# Substitutions in a minibinder against a Monosporascus Ecp2 domain protein

The target was the Ecp2 effector protein domain-containing protein from Monosporascus.

Target sequence: MQFSTLLATVMAVAAGANAVAVGTRQEALATLQAYNFSTCDVDAVLTVDITDFDCHDFEQSYGNAQAALANPEANCMLTLYSERGCNGEIYWAKPGTCPANIDGIARWSYALTCAE

Starting binder sequence: NKYDWENMSDEDLESLASDFYDEVKEYFLKNIGSLSEEDLEEAKEEFVGQVKEFYYRLEREGALGDYSLELEIELLKRSAMNILKRKEREALAR

The predicted pose of the binder on its target:
Amino acid sequence: MQFSTLLATVMAVAAGANAVAVGTRQEALATLQAYNFSTCDVDAVLTVDITDFDCHDFEQSYGNAQAALANPEANCMLTLYSERGCNGEIYWAKPGTCPANIDGIARWSYALTCAE
Amino acid sequence: NKYDWENMSDEDLESLASDFYDEVKEYFLKNIGSLSEEDLEEAKEEFVGQVKEFYYRLEREGALGDYSLELEIELLKRSAMNILKRKEREALAR
């Protein structure tokens, strides 16, 4: 009972339980910008819209990334990963900020997660 | 939501991670896919390691407590599920 409730809550959150996007299903939940180095001081070399809560692989590694939410009040986190498939080391990238990257490990995948 | 991230020992983190993993594993096996006991144990060890490394990175950066507990729980459970799905994909490729 607790297991089923817990995972159902996780899947609901991942599937857009925090339905903060207004308008059509095609609207972006956030905009991700990725950078070649560990900082965000140089122009982004990748800009993509995030429209779901699924895991997404970068086509190459990046030194860092950040996201801006379409709804800044949404309770969301961009998670970056050191491996494809949202595996390896976990790096939480609070939306609206450039996350710290003091370990120098490349980022290979990302996912947006929202909770209520 | 009843978890206190401050001053967690390795043992506390391992216990916490193991509890989250067991819940996610039960859901995965019931609703999503299947894995050998060896692959399930490897996934558990990988997840526990992720949780510990993540915690100590936040501690080093002075960022413990910067996030809501509810969001942190959802992020950890998502990570466990991602590992299980990857292990299943790798097992099918063997």

All structures and binding effects described here were computed with a model, and none was measured.

## p.Glu72Ile

Glu72, on binder helix 3, rested against target Trp92. Per the model, binding moved upward after p.Glu72Ile, and this variant replaced the starting design as the baseline.

Ile72 had no steady target contact. The pose shifted, bringing binder Val24 and Lys77 against target Phe3. The benefit may have come from removing a charge beside an aromatic ring, or from the repositioning itself.

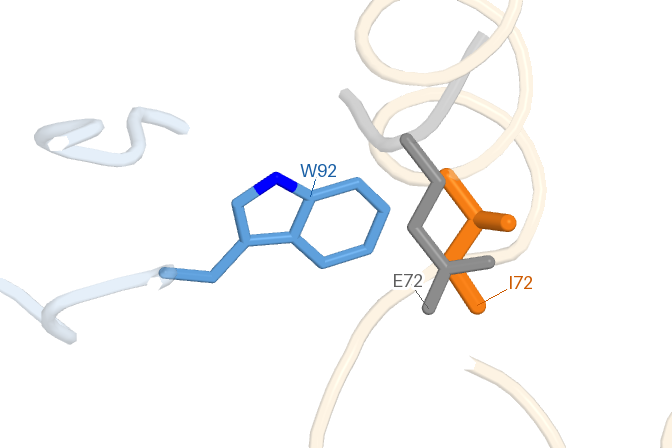
The p.Glu72Ile site with target Trp92, showing the old side chain in gray, the new one in orange and the target in blue. Here and below, any dashes link polar atoms that lie close in one sampled model; the text goes by what most predictions agree on, which may be fewer bonds.

## p.Leu75Ser/p.Leu76Ile

On helix 3, Leu75 lay against target Met77, Trp92 and Thr113, and binder Leu76 also met that tryptophan. Predicted affinity turned out lower than the baseline's.

Ser75 only grazed target Met77 and Trp92, and Ile76 had no lasting contact. A small polar serine probably covered these nonpolar strand residues poorly, although either substitution could have contributed.

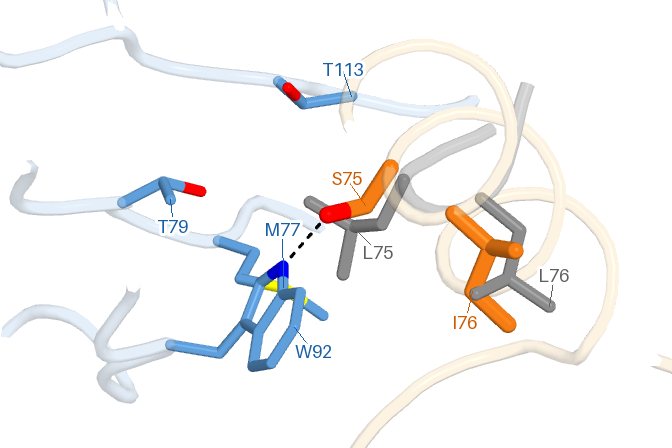
The p.Leu75Ser/p.Leu76Ile sites with target Met77, Thr79, Trp92 and Thr113.

## p.Leu71Tyr

Leu71, on helix 3, nestled among target Asn75, Cys76, Met77, Cys114 and Ala115. Set against the baseline, the tyrosine variant was predicted to bind far more weakly.

The model could not place it confidently on the target. A long, rigid ring with a polar tip was probably a poor match for a spot that accommodated leucine.

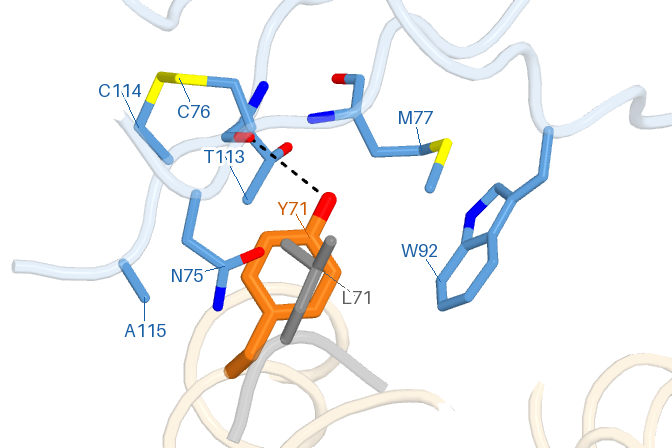
The p.Leu71Tyr site with target residues including Asn75, Cys76, Met77, Cys114 and Ala115.

## p.Arg57Tyr/p.Arg78Pro/p.Arg86Phe

Arg57, on helix 2, brushed target Ile90 and Tyr91. On helix 3, Arg78 hydrogen-bonded to the target's Thr113 and Phe53 backbone, and binder Arg86 to target Asn87. With all three replaced, the computed strength of binding shrank sharply.

No reliable pose emerged. Proline tends to disrupt helices, and neither it nor phenylalanine can supply arginine's hydrogen bonds, but these possible causes were not separated.

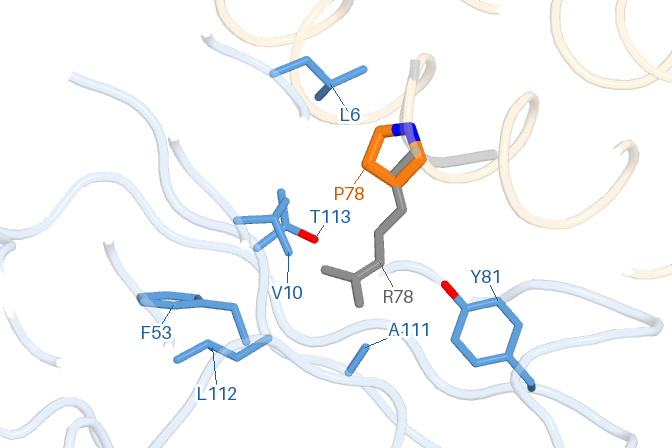
The p.Arg78Pro site, with the variant laid onto the earlier pose, and target residues including Phe53, Ala111, Leu112 and Thr113.

## p.Gln50Asn/p.Asn82Ser

Gln50, on helix 2, lightly touched target Gly88 and Ile90, while Asn82, on helix 3, skimmed target Tyr81, Cys86 and Asn87. Shortening both was predicted to leave the binder much less able to bind.

The variant's placement was uncertain. Shorter polar side chains may have fallen out of reach of the target, though such faint contacts hardly explained so large a loss.

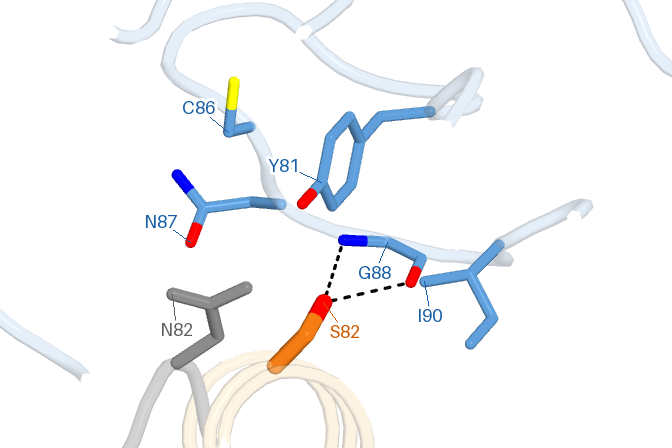
The p.Asn82Ser site with target Tyr81, Cys86, Asn87, Gly88 and Ile90.

## p.Glu61Trp

Glu61, on helix 2, only just reached target Asn101. With tryptophan there, modelled affinity decreased relative to the baseline.

Trp61 settled against target Tyr91 and Asn101, while binder Val24 lost target Phe3. Accommodating the large ring may have cost more elsewhere than its new contacts returned.

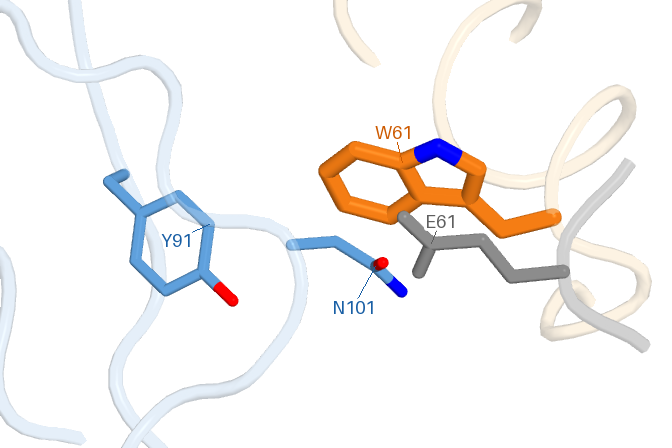
The p.Glu61Trp site with target Tyr91 and Asn101.

## p.Asp66Tyr/p.Arg86Ser

Asp66, in a binder loop, had no steady target partner, whereas binder Arg86 lay against target Asn87 and hydrogen-bonded to it. Per the model, binding moved steeply downward after these substitutions.

No confident arrangement was found. Serine may have been too short to reach target Asn87, but tyrosine could also have disturbed the binder's loop.

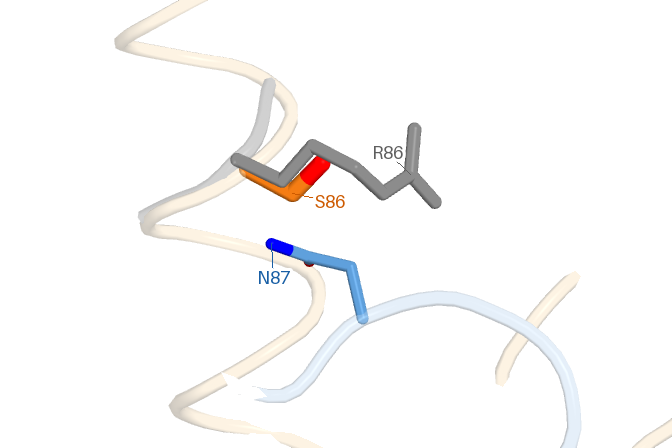
The p.Arg86Ser site with target Asn87, the variant laid onto the earlier pose.

## p.Arg57Trp/p.Glu61Tyr/p.Arg86Asn

Binder Arg57 grazed target Ile90 and Tyr91, binder Glu61 grazed target Asn101, and binder Arg86 hydrogen-bonded to target Asn87. Predicted affinity following the three substitutions came out lower.

Trp57 met target Trp92, Tyr61 hydrogen-bonded to target Asn101, and Asn86 kept the bond to target Asn87. However, binder Leu71 lost target Met77 and binder Leu75 lost target Trp92. The new rings on helix 2 may have compromised the packing of helix 3.

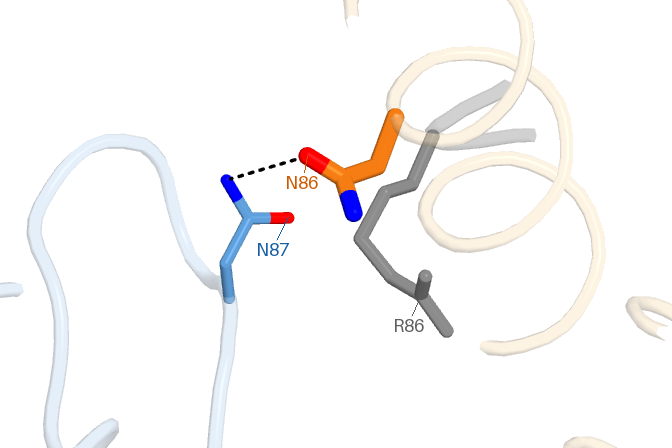
The p.Arg86Asn site with target Asn87.

## p.Glu23Asn/p.Tyr67Asp/p.Lys77Val

Glu23, on helix 1, brushed target Phe3. The binder's loop residue Tyr67 rested on target Met77, and Lys77, on helix 3, on target Phe3 and Leu6. Compared with the baseline, the variant bound more weakly in the model.

The pose shifted, with Asn23 meeting target Leu7 and Val77 meeting target Val10 and Met11. Asp67 formed a salt bridge with target Lys94. These gains perhaps failed to repay the loss of aromatic cover over target Met77.

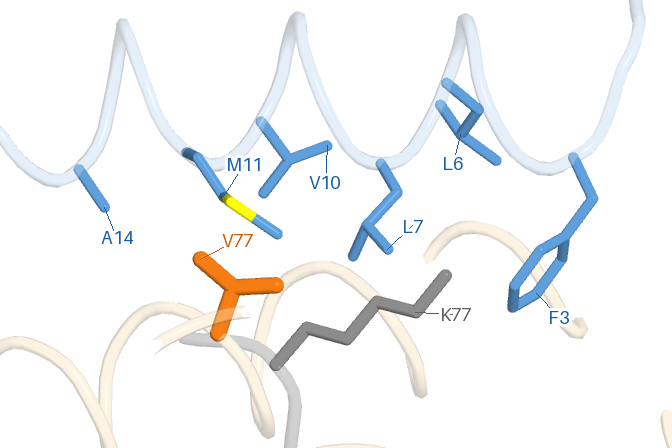
The p.Lys77Val site with target Phe3, Leu6, Leu7, Val10, Met11 and Ala14.

## p.Arg57Leu/p.Glu74Thr

Binder Arg57 skimmed target Ile90 and Tyr91, and Glu74, on helix 3, skimmed target Leu6 and Thr113 through Ala115. For this variant, the predicted strength of binding shrank.

Leu57 found no steady partner, while Thr74 leaned on target Thr113. The binder shifted, and its Val24 and Lys77 left target Phe3. That movement may have outweighed a new hydrogen bond from binder Arg89 to target Asn87.

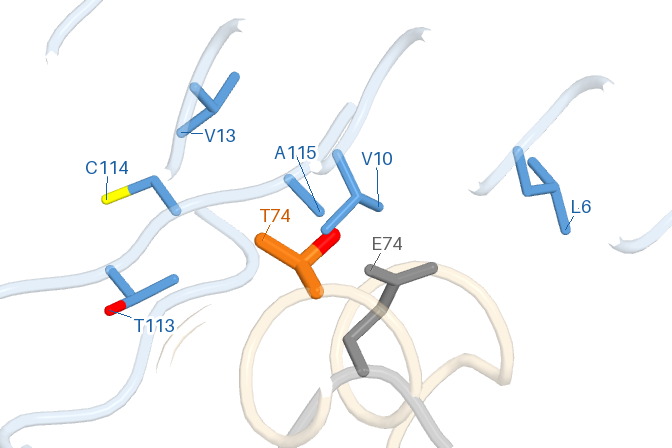
The p.Glu74Thr site with target residues including Leu6, Thr113, Cys114 and Ala115.

## p.Glu74Tyr

Here binder Glu74, with its faint contacts to target Leu6 and Thr113 through Ala115, was replaced alone. Tyrosine was predicted to leave the binder less able to bind.

The ring lay against target Leu6, Val10, Cys114 and Ala115, and the pose shifted. The added contacts did not explain the decline, though making room for the ring may have worsened the overall fit.

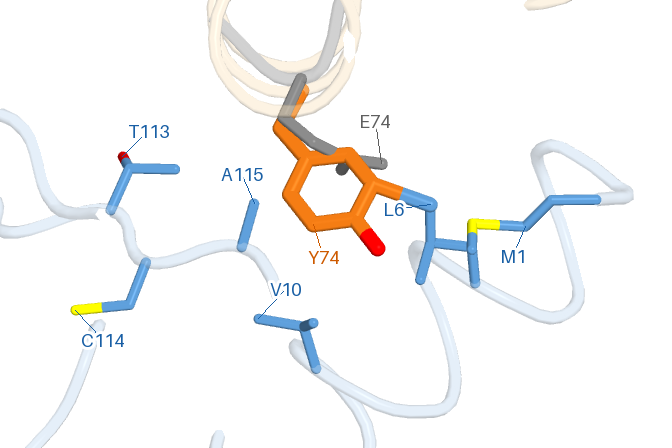
The p.Glu74Tyr site with target residues including Leu6, Val10, Cys114 and Ala115.

## p.Glu53Gly/p.Leu75Val

Glu53, on helix 2, held its negative charge near target Glu89, and binder Leu75 covered target Met77, Trp92 and Thr113. With both substitutions, computed affinity increased greatly, and the variant became the baseline.

Gly53 scarcely touched target Glu89, and Val75 sat on target Thr79 and Thr113. Binder Gln50 gained a hydrogen bond to the target's Gly88 backbone, and binder Phe54 reached target Met77. Relief of charge repulsion and a more compact nonpolar side chain plausibly allowed closer seating, but neither substitution was tested alone.

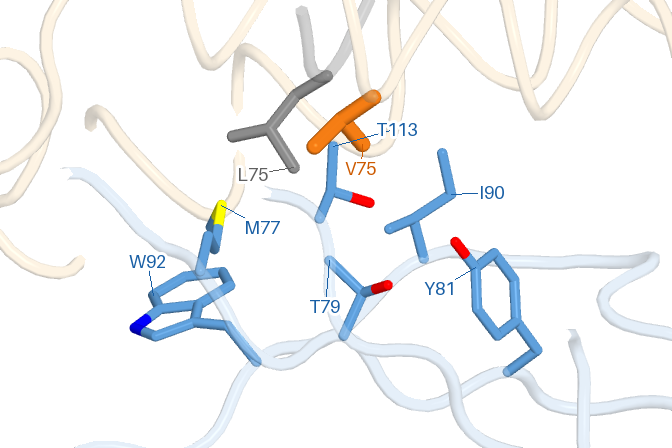
The p.Leu75Val site with target Met77, Thr79, Tyr81, Ile90, Trp92 and Thr113.

## p.Asn82Ile

Binder Asn82 now rested on target Cys86 and hydrogen-bonded to its backbone. Per the model, binding moved far downward with isoleucine.

Ile82 still touched the cysteine but lacked the hydrogen bond, and binder Arg60 lost target Ile102. Covering polar backbone with a nonpolar, branched side chain was probably costly, since it can displace water without offering a replacement partner.

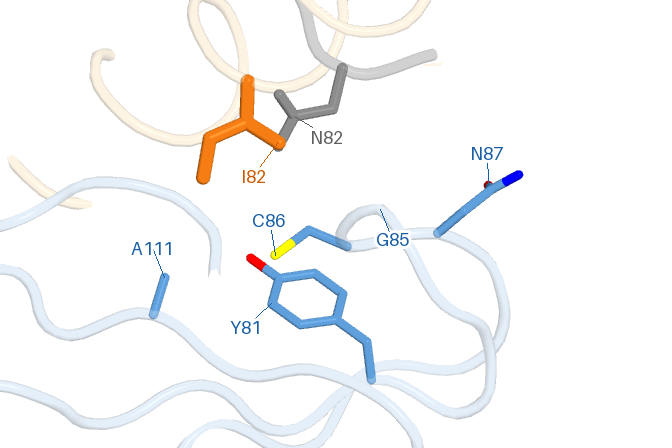
The p.Asn82Ile site with target Tyr81, Gly85, Cys86, Asn87 and Ala111.

## p.Glu74Lys

In this baseline, binder Glu74 only brushed target Thr113 and Ala115. Predicted affinity following the charge reversal was about unchanged, and lysine was not carried forward.

Lys74 lay along target Thr113 and hydrogen-bonded to the target's Cys114 backbone, while binder Asn82 lost its bond to target Cys86. The gain and loss may have roughly cancelled.

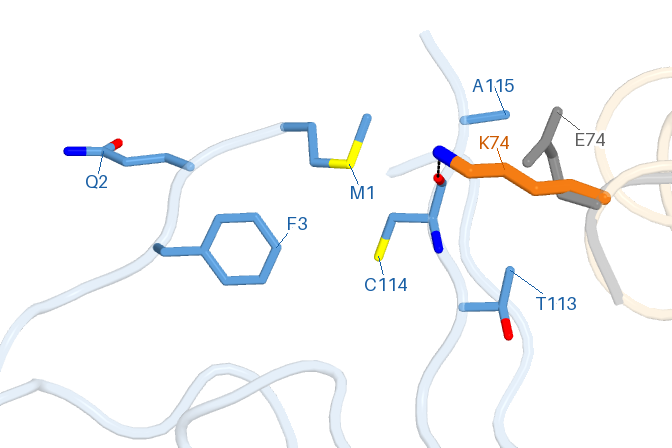
The p.Glu74Lys site with target residues including Thr113, Cys114 and Ala115.

## p.Leu58Ile/p.Glu61Ile/p.Arg86Tyr

On helix 2, Leu58 and Glu61 both met target Trp92, the glutamate also reaching target Ala100. Binder Arg86 hydrogen-bonded to target Asn87. Against the baseline, the variant was predicted to bind much more weakly.

Ile58 kept the tryptophan contact, Ile61 nearly lost it, and Tyr86 lay on target Gly85 without the former hydrogen bond. Binder Phe54 also left target Met77. The decline probably reflected several losses, with no single substitution identifiable as the cause.

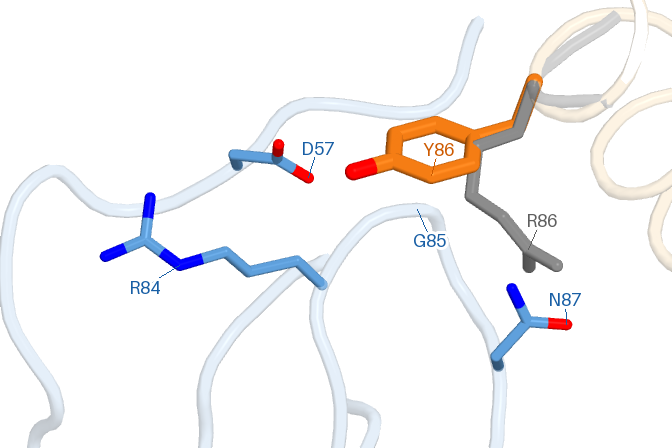
The p.Arg86Tyr site with target Asp57, Arg84, Gly85 and Asn87, the old binder laid onto the new pose.

## p.Phe20Ile/p.Val24Met/p.Ile83Leu

On helix 1, Phe20 had no steady target contact and Val24 touched target Phe3. Ile83, on helix 3, grazed target Asn87. The modelled strength of binding grew, and all three substitutions entered the baseline.

Neither Ile20 nor Met24 held a target contact, but the backbone of Leu83 hydrogen-bonded to target Asn87, and binder Arg86 gained a salt bridge with target Glu83. Since neither bond used a new side chain, the effect was probably indirect, perhaps through repacking within the binder.

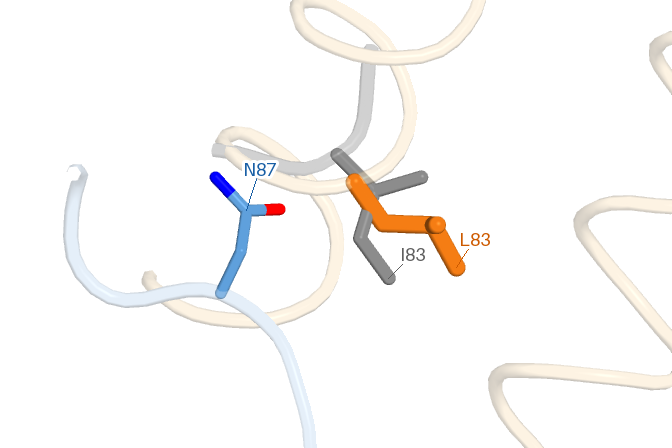
The p.Ile83Leu site with target Asn87.

## p.Phe54Trp

Phe54, on helix 2, spanned target Met77 and Ile90. Enlarging its ring was predicted to leave the binder far less able to bind.

Trp54 retained only target Ile90. The pose shifted, taking binder Gln50 off target Gly88 and binder Glu61 off target Trp92 and Ala100. Despite new contacts elsewhere, tryptophan seemed too bulky for helix 2 to stay seated.

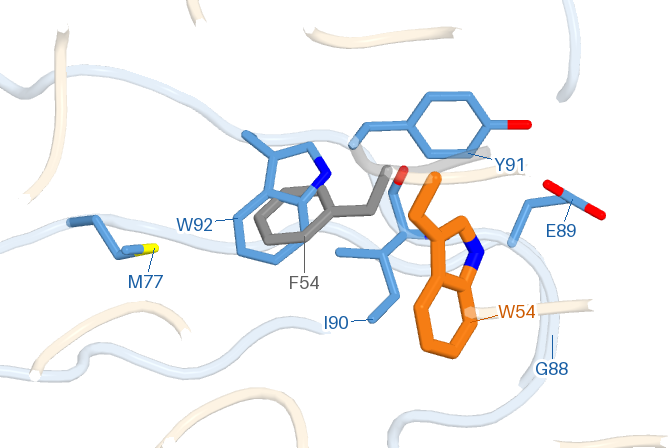
The p.Phe54Trp site with target Met77 and Gly88 through Trp92.

## p.Leu76Ser

Binder Leu76 made only glancing contact with target Ile90. With serine there, predicted affinity decreased greatly relative to the baseline.

Ser76 had no steady target contact, binder Phe54 lost target Ile90, and binder Arg57 lost its salt bridge with target Glu89. These losses on the neighboring helix suggested that leucine had supported the binding face from within.

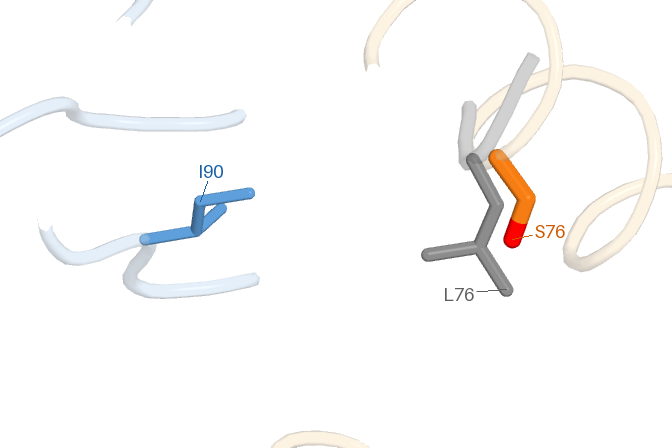
The p.Leu76Ser site with target Ile90.

## p.Tyr67Ile/p.Asn82Val

Binder Tyr67 covered target Met77 and Trp92, and binder Asn82 hydrogen-bonded to the target's Cys86 backbone. Per the model, binding moved sharply downward after both were replaced.

Ile67 kept both partners. Val82 touched target Asn87 but made no hydrogen bond, and the bond from the binder's Leu83 backbone to that residue disappeared. As with p.Asn82Ile, a nonpolar side chain probably suited this target loop poorly, although p.Tyr67Ile may have contributed.

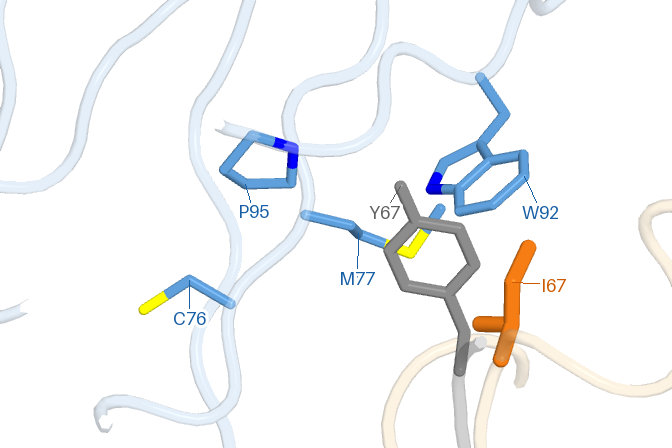
The p.Tyr67Ile site with target Cys76, Met77, Trp92 and Pro95.

## The resulting design

The best design carried p.Phe20Ile/p.Val24Met/p.Glu53Gly/p.Glu72Ile/p.Leu75Val/p.Ile83Leu. It was predicted to bind far better than the starting design, with a confidently modelled interface.

Final binder sequence: NKYDWENMSDEDLESLASDIYDEMKEYFLKNIGSLSEEDLEEAKEEFVGQVKGFYYRLEREGALGDYSLELIIEVLKRSAMNLLKRKEREALAR

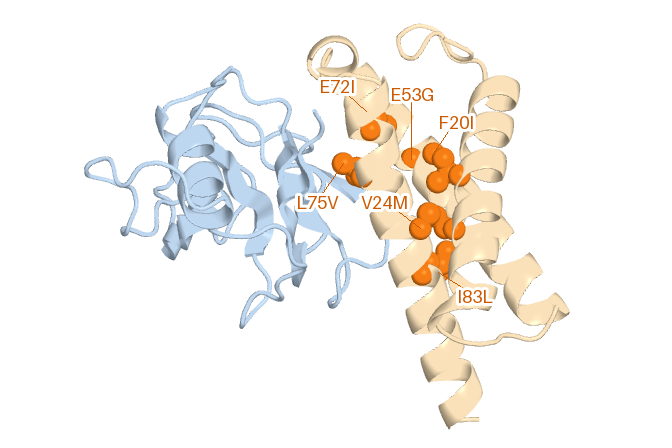
The whole final complex, with the target in pale blue, the binder in pale orange and side chains that differ from the start as orange spheres.

## What the predictions favored

The predictions favored closely fitted nonpolar side chains over the target's strands. Binder Phe54 covered target Met77 and Ile90, binder Leu58 and Tyr67 met target Trp92, and binder Leu71 and Val75 shared target Thr113. Leucine at binder position 76 appeared to support this face.

Around it, they favored polar partners for the target's loops and backbone. Binder Gln50 bonded to target Gly88, binder Arg78 to target Phe53, Leu112 and Thr113, and binder Asn82 to target Cys86. Binder Arg57 and Arg86 paired with target Glu89 and Glu83, respectively, and binder Glu61 bonded to the target's Asn101 backbone. The evidence for Gln50 and the arginines came from contacts and combined substitutions, so it was less direct.

The better-ranked designs lacked glutamate at binder positions 53 and 72, near target Glu89 and Trp92. The predictions argued against larger rings at binder positions 54 and 71, added rings at 61 and 74, serine at 76 and probably 75, and nonpolar branching at 82. Extra local contacts often failed to help when the rest of the interface moved.